The target was elongation factor 1-beta from an unclassified Candidatus Micrarchaeota, possibly a single domain of it: MADVAITFKVLPQGIEEFESVKSEIAKMNPHSIGEEPIAFGFKAVRVTFVMGDEGGVDELEQKLGAITGVSSVDTVSVGRIN

The starting nanobody, numbered sequentially rather than by an antibody scheme, was: QLQLVESGGGLVQPGGSLRLSCEASGSISPISLFAWYRQAPGKQRELVAWIGRKGRNNYADSVKGRFTISRDNAKNTVYLQMNSLRPEDTAIYYCAAIYLERGRFQEHWGKGTPVTVSS

Backbone model:
């Protein structure tokens, strides 16, 4: 059964919300989580999940978007992994 | 191909008001964040205010209570209402935008609009 790696970029609503947003995403047990500095002290969360290829990408995107303090969620890569 | 065009600058007396506008055109993605910067002669460019896609905003301490940032997502336009202007607000005001393109956040700048506050 093939796994899929999905990477999102999650933009908080403001600078103050970054740490709480990152903390909530970390509770979702991602494969990896990091940050992408942008400008003005503003940062995005870069997060990768690994899951089976039976679907669930849309549900995961919706869960991320529902986190308090999130401005946007963008799926930036999807790839099958061995 | 993103273009940012500022307008609304000019000469105004202390205590006066101006409203700056910045229209983004040529963008294929929604603008994630707009910001206003200013640069006075002989000084470094400084952040004035920013506003996110859902309207969350913040201001430099020197302008809080006097300036209001807003955006119209349908027009891809950001505004800066500047009230109670002071001579130290004299600067070139630049619009900046952050947007996602090909998986990376990009930053784009306008050419600026001059504001002079003088009696």
């Amino acid at each position: 059964m093939a796994d899929v790696a999905i990477t999102f970029k999650v933009l908080p609503q403001g600078i103050e919300e970054f740490e709480s947003v990152k903390s909530e995403i970390a509770k979702m047990n991602p494969h990896s989580i990091g940050e992408e500095p942008i400008a003005f002290g503003f940062k995005a969360v870069r997060v990768t999940f690994v899951m089976g290829d039976e679907g669930g990408v849309d549900e995961l995107e919706q869960k991320l978007g529902a986190i308090t303090g999130v401005s946007s969620v963008d799926t930036v890569s999807v790839g099958r992994i061995n | 191909q993103l273009q940012l065009v500022e307008s609304g600058g000019g000469l105004v007396q202390p205590g006066g008001s101006l409203r700056l506008s910045c229209e983004a055109s040529g963008s294929i993605s929604p603008i994630s964040l707009f910001a206003w910067y200013r640069q006075a002669p002989g000084k470094q460019r400084e952040l004035v205010a920013w506003i996110g896609r859902k309207g969350r905003n913040n201001y430099a301490d020197s302008v809080k209570g006097r300036f209001t940032i807003s955006r119209d997502n349908a027009k891809n336009t950001v505004y800066l209402q500047m009230n109670s202007l002071r001579p130290e607000d004299t600067a070139i005001y630049y619009c900046a935008a952050i947007y996602l393109e090909r998986g990376r956040f990009q930053e784009h700048w306008g050419k600026g609009t001059p504001v002079t506050v003088s009696s």

Every structure and every verdict on binding here came from prediction, not measurement.

The first mutant was K54R+G103L. In the binder's CDR2, Lys54 lay against target Gln13 and Ser71 and hydrogen-bonded to the Val70 backbone, while in CDR3 the Gly103 backbone bonded to target Lys9. The modelled interaction got weaker, and no reliable pose emerged. Either larger side chain may have disrupted a hydrogen bond. The starting nanobody remained the working design.

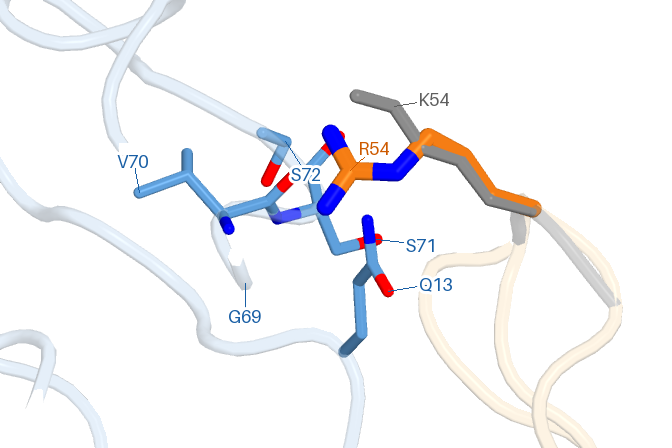
K54R overlaid on the earlier pose near target Gln13, Val70 and Ser71, with the old side chain gray, the new orange and target residues blue. Here and below, any dashes link polar atoms that lie close in one sampled model; the text follows the consensus of the predictions, so the two can differ.

Next came L33A+N58H. Leu33 in CDR1 rested on target Phe40 and Phe42, and Asn58 in CDR2 grazed Glu16. The modelled interaction stayed about level, and neither change was kept. The binder sat differently, with Ala33 against target Ile15 and Phe40 and His58 lacking a stable partner. Repositioning may have compensated for the smaller side chain.

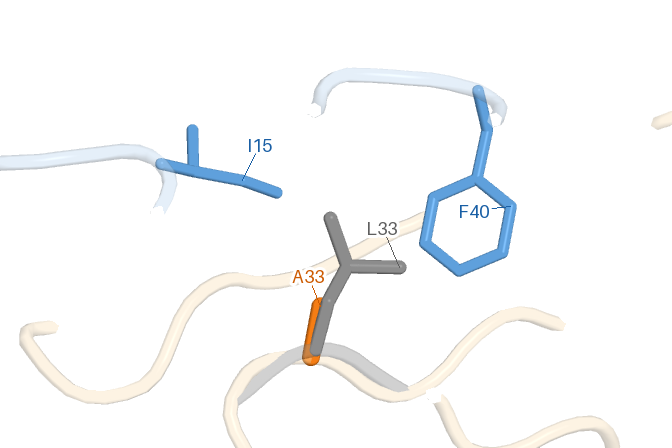
L33A beside target Ile15 and Phe40, with the old binder overlaid on the new pose.

L100R+G103M changed two CDR3 residues: Leu100, which leaned on target Asp74, and Gly103, the partner of target Lys9. This weakened the modelled interaction and was dropped. The binder could not be placed with confidence, so any pairing of arginine with Asp74 remained speculative. Perhaps the loop needed glycine's flexibility at 103.

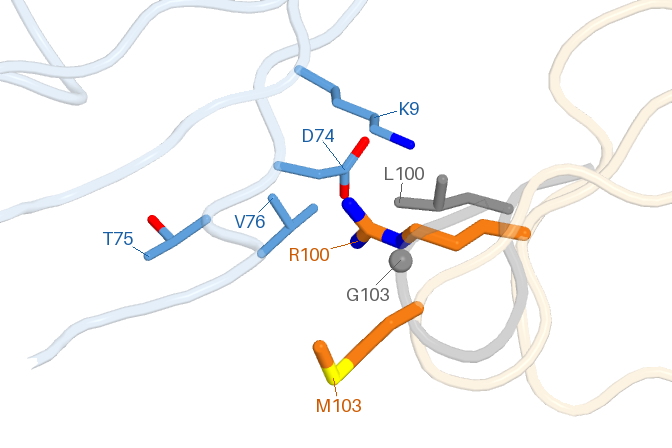
L100R+G103M overlaid on the earlier pose near target Lys9, Asp74 and Val76.

In N58E+L100K+F105R, the binder gave up Asn58 near target Glu16, Leu100 on Asp74, and Phe105, whose CDR3 ring nestled among Lys9, Leu11, Ile38 and Ala44. The modelled interaction came out weaker, without a dependable pose, and the working design stood. A charge in the ring's largely nonpolar site was one plausible cause.

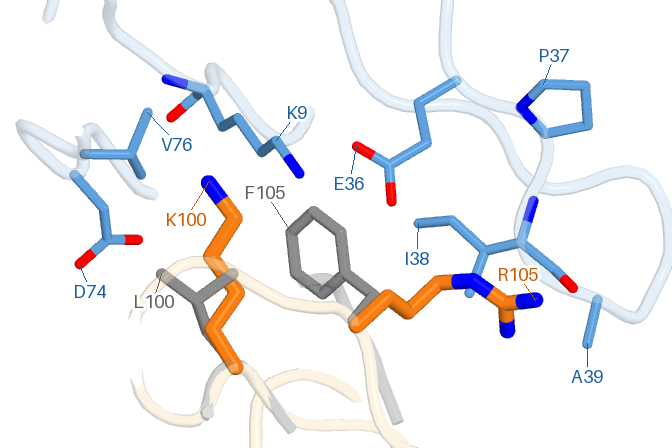
L100K+F105R overlaid on the earlier pose near target Lys9, Ile38 and Asp74.

G52T replaced a CDR2 glycine that had no consistent contact with the target. The modelled interaction became far stronger, making this the working design. Thr52 only brushed target Gln13, Phe42 and Ser71, but contacts shifted elsewhere. Binder Leu47 and Trp50 met target Phe40 as Leu33 left it, and the Phe105 backbone bonded to target Glu36. Trp50 and Lys54 let go of target Ile15 and Gln13, respectively. Threonine may have stiffened the loop and reseated the interface.

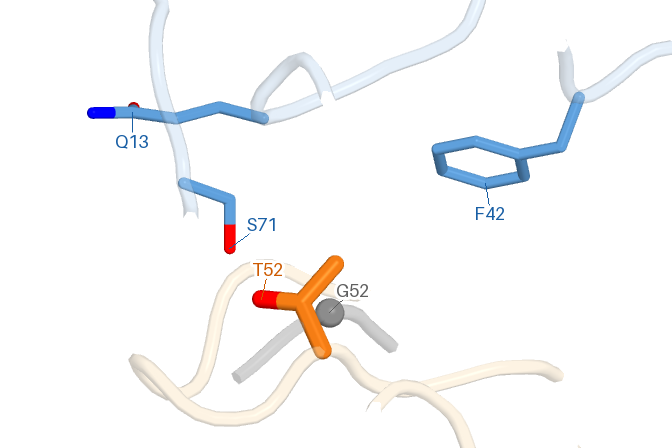
G52T with target Gln13, Phe42 and Ser71.

Next door, R53L removed an arginine that skimmed target Ser72 and Asp74. The modelled interaction weakened, so Arg53 stayed. Leucine just reached target Ser71, and a loose attraction to the acidic Asp74 had possibly been lost.

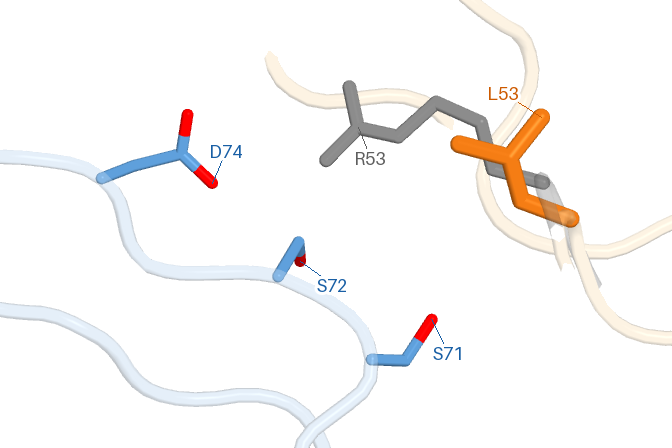
R53L with target Ser71, Ser72 and Asp74.

L33I+F34W altered CDR1, where Leu33 now touched target Phe42 and Phe34 had no lasting target contact. The result was a stronger modelled interaction, and both changes were carried forward. Ile33 reached target Leu11 as well as Phe42, while Trp34 still lacked a steady target partner. Isoleucine's branching may have fitted this hydrophobic patch better, or tryptophan may have supported the loop from within.

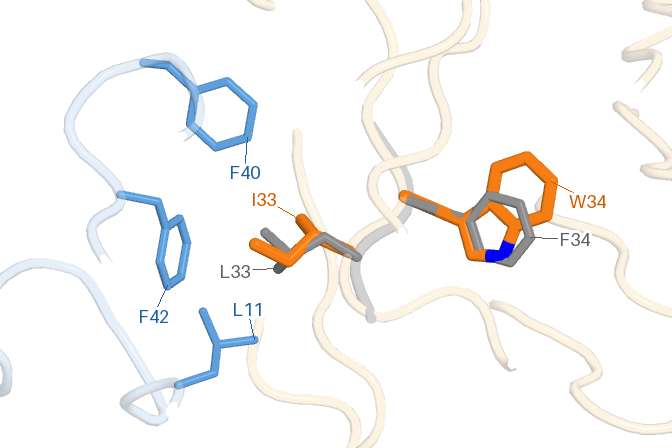
L33I+F34W with target Leu11, Phe40 and Phe42.

In CDR3, L100M+E107T replaced Leu100, on target Asp74, and Glu107, at the fringe of Ala39 and Phe40. The modelled interaction was essentially unchanged, and the mutant was set aside. Met100 spanned target Lys9, Asp74 and Val76, and Thr107 settled onto Ala39 and Phe40. Other gains on those last two residues were apparently offset, as binder Leu47 and Trp50 left Phe40 and the bond to target Glu36 disappeared.

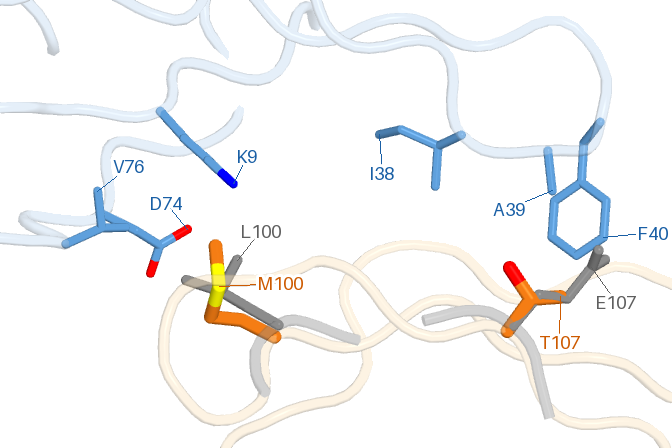
L100M+E107T with target Lys9, Ala39, Phe40, Asp74 and Val76.

P30R exchanged a CDR1 proline that made no regular contact with the target. It left the modelled interaction much as before and was not adopted. Arg30 only grazed target Ser72 and Asp74, perhaps too loosely to matter, although binder Arg56 gained a salt bridge to Glu16.

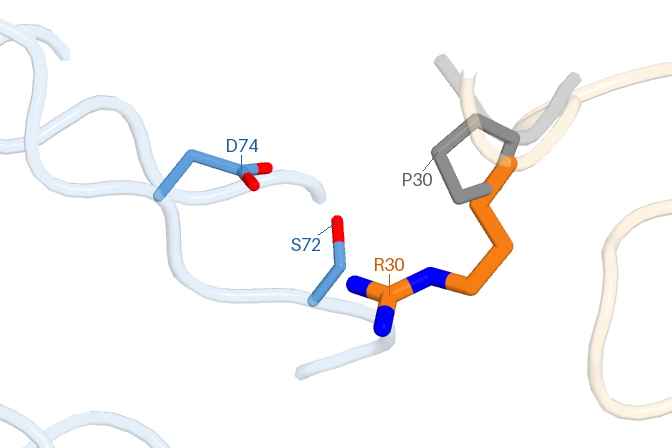
P30R with target Ser72 and Asp74.

Then came R56N+F105N. Arg56 in CDR2 formed a salt bridge with target Glu17, while Phe105 contacted target Lys9, Ile38 and Ala44 and bonded through its backbone to Glu36. The modelled interaction was far weaker, and the mutant was discarded with no trustworthy pose. Small, neutral asparagines could presumably replace neither the charge nor the ring's broad surface.

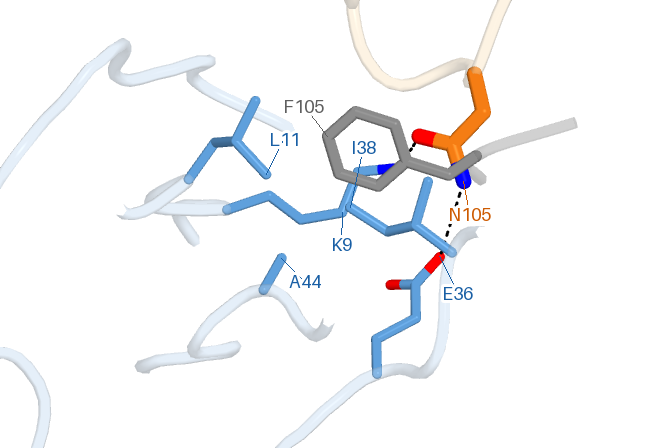
F105N with target Lys9, Leu11, Glu36, Ile38 and Ala44.

G103K+F105L swapped that same ring, along with the glycine bonded to target Lys9. The modelled interaction weakened sharply, leaving the working design in place. There was no convincing pose to explain why. Lysine might have been repelled by target Lys9, and leucine might have underfilled the ring's site.

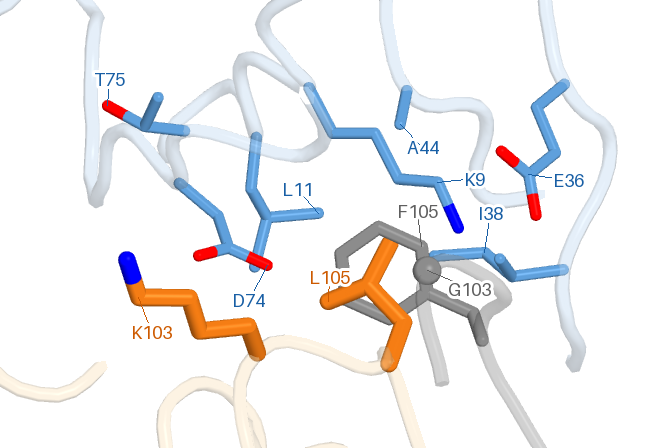
G103K+F105L with target Lys9, Ile38, Ala44 and Asp74.

P30R+S32D combined changes at the unengaged Pro30 and its CDR1 neighbor Ser32, which lightly touched target Leu11. The modelled interaction strengthened, and this became the working design. Arg30 formed a salt bridge with target Asp74, and Asp32 pressed against Leu11. Since P30R alone had made little difference, Asp32 mattered here, possibly by helping to orient the arginine.

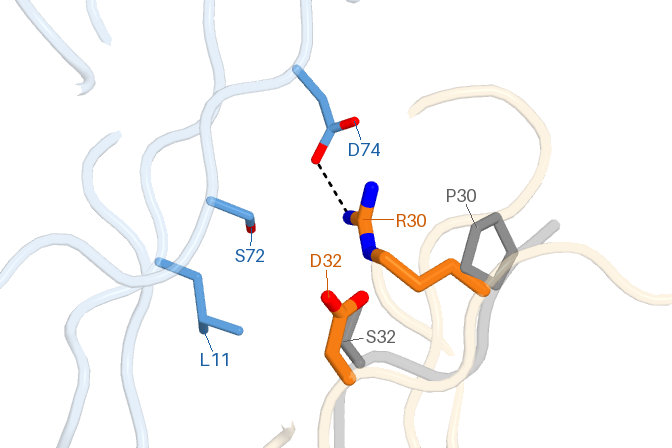
P30R+S32D with target Leu11, Ser72 and Asp74.

R30L+R56S replaced the arginines paired with target Asp74 and Glu17, respectively. A much weaker modelled interaction ruled it out. Leu30 held no stable contact, Ser56 lay against target Gln13, packing around Phe40 shifted, and the bond to Glu36 vanished. Losing both salt bridges was the likeliest cause, though their shares could not be separated.

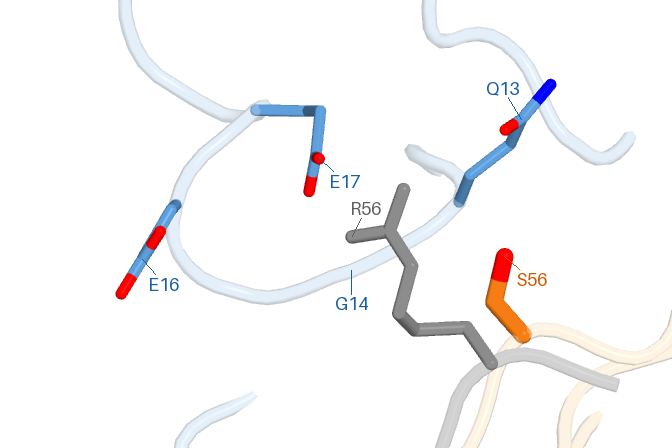
R56S with target Gln13, Glu16 and Glu17.

R56I+E107I put isoleucines in place of Arg56, the partner of target Glu17, and Glu107, which skirted target Ala39 and Phe40. The modelled interaction got far weaker, and neither change survived. Ile56 met target Gln13, Ile107 met Phe40, and binder Ile33 traded Leu11 for Phe40. Extra nonpolar contact seemed a poor substitute for a charge facing the acidic helix.

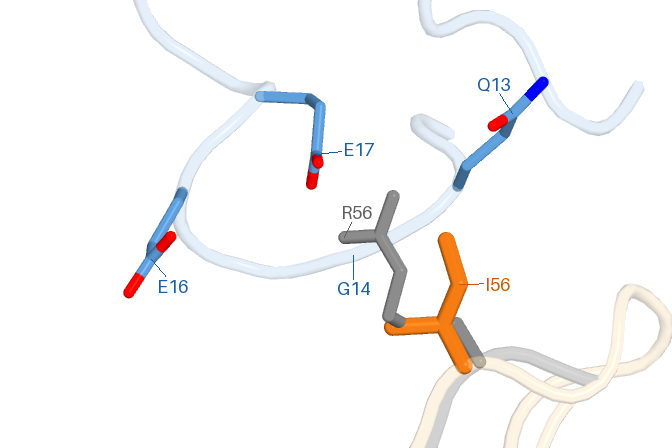
R56I with target Gln13, Glu16 and Glu17.

R53L+I98V+F105Y spanned CDR2 and CDR3. Arg53 brushed target Ser71 and Ser72, and Ile98 rested on target Ile38 and Phe40. Phe105 sat among target Lys9, Leu11, Ile38 and Ala44, its backbone bonded to Glu36. The modelled interaction grew stronger, and all three changes joined the working design.

Leu53 grazed target Ser71, Val98 kept isoleucine's partners, and Tyr105 retained Lys9, Ile38 and Ala44 but lost Leu11 and Glu36. Binder Thr52 gained a hydrogen bond to the target Gln13 backbone, while binder Ile33 and Ala96 replaced Leu47 and Trp50 on Phe40. This resettling may have helped, but no single change could be credited. R53L, unfavorable earlier, was perhaps tolerated because Arg30 now engaged target Asp74.

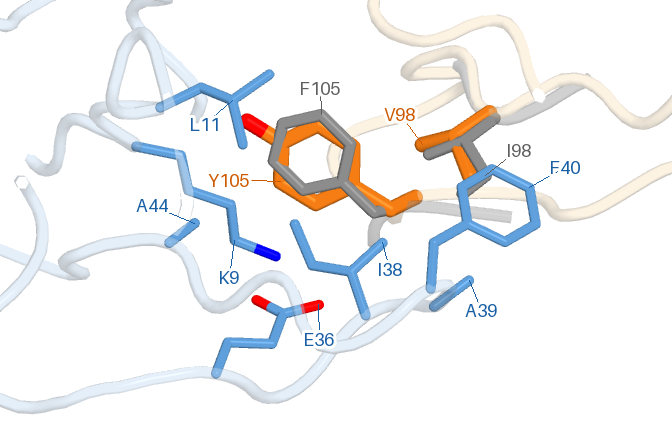
I98V+F105Y with target Lys9, Ile38, Phe40 and Ala44.

I33K+R56Y+L100Y touched all three loops. Ile33 contacted target Leu11, Phe40 and Phe42; Arg56 lay along target Gln13 and bridged to Glu16 and Glu17; and Leu100 met target Asp74. The modelled interaction turned much weaker, no pose was credible, and the mutant was rejected. Burying lysine in a hydrophobic patch and removing the salt bridges could both have contributed.

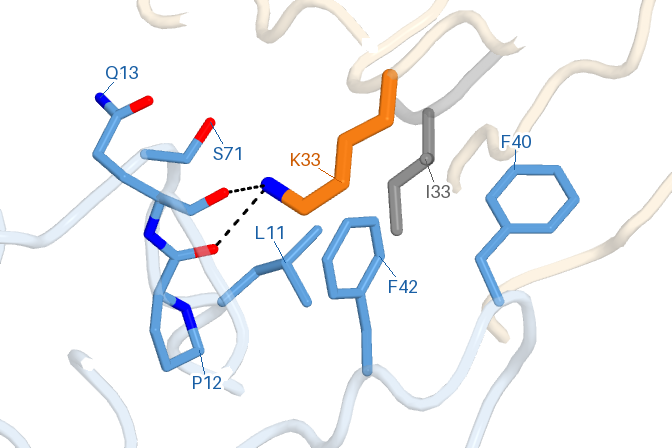
I33K with target Leu11, Phe40 and Phe42.

The best design overall therefore carried P30R+S32D+L33I+F34W+G52T+R53L+I98V+F105Y, with a confidently predicted interface and a modelled interaction far stronger than at the start: QLQLVESGGGLVQPGGSLRLSCEASGSISRIDIWAWYRQAPGKQRELVAWITLKGRNNYADSVKGRFTISRDNAKNTVYLQMNSLRPEDTAIYYCAAVYLERGRYQEHWGKGTPVTVSS

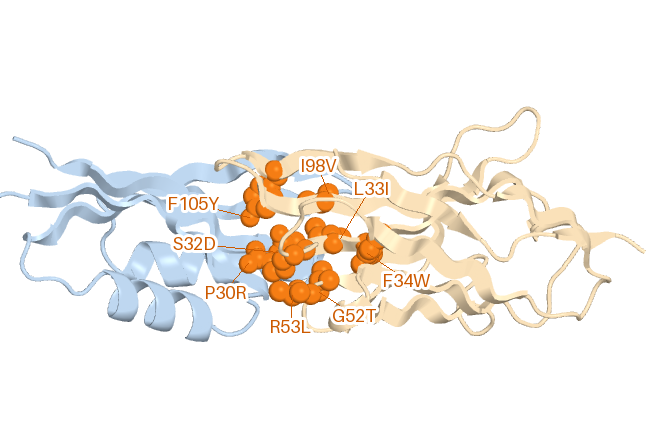
The final complex, with the target pale blue, the binder pale orange and side chains differing from the start as orange spheres.

So what did this target want? The predictions favored nonpolar cover for target Leu11, Ile38, Phe40 and Phe42, supplied by binder Ile33, Ala35, Tyr37, Trp50, Ala96 and Val98, with an aromatic ring at 105. Around that core they favored positive charges: Arg56 facing target Glu16 and Glu17, and Arg30, accompanied by Asp32, facing target Asp74. Threonine at binder position 52 gave the clearest single gain, while Lys54 and Gly103 preserved hydrogen bonds to target Val70 and Lys9.

The predictions disfavored mutants that removed Arg56, enlarged Gly103, lost the ring at 105 or put a charge at 33, although each of those changes was tried only alongside others. Simply adding contacts did not reliably strengthen the modelled interaction.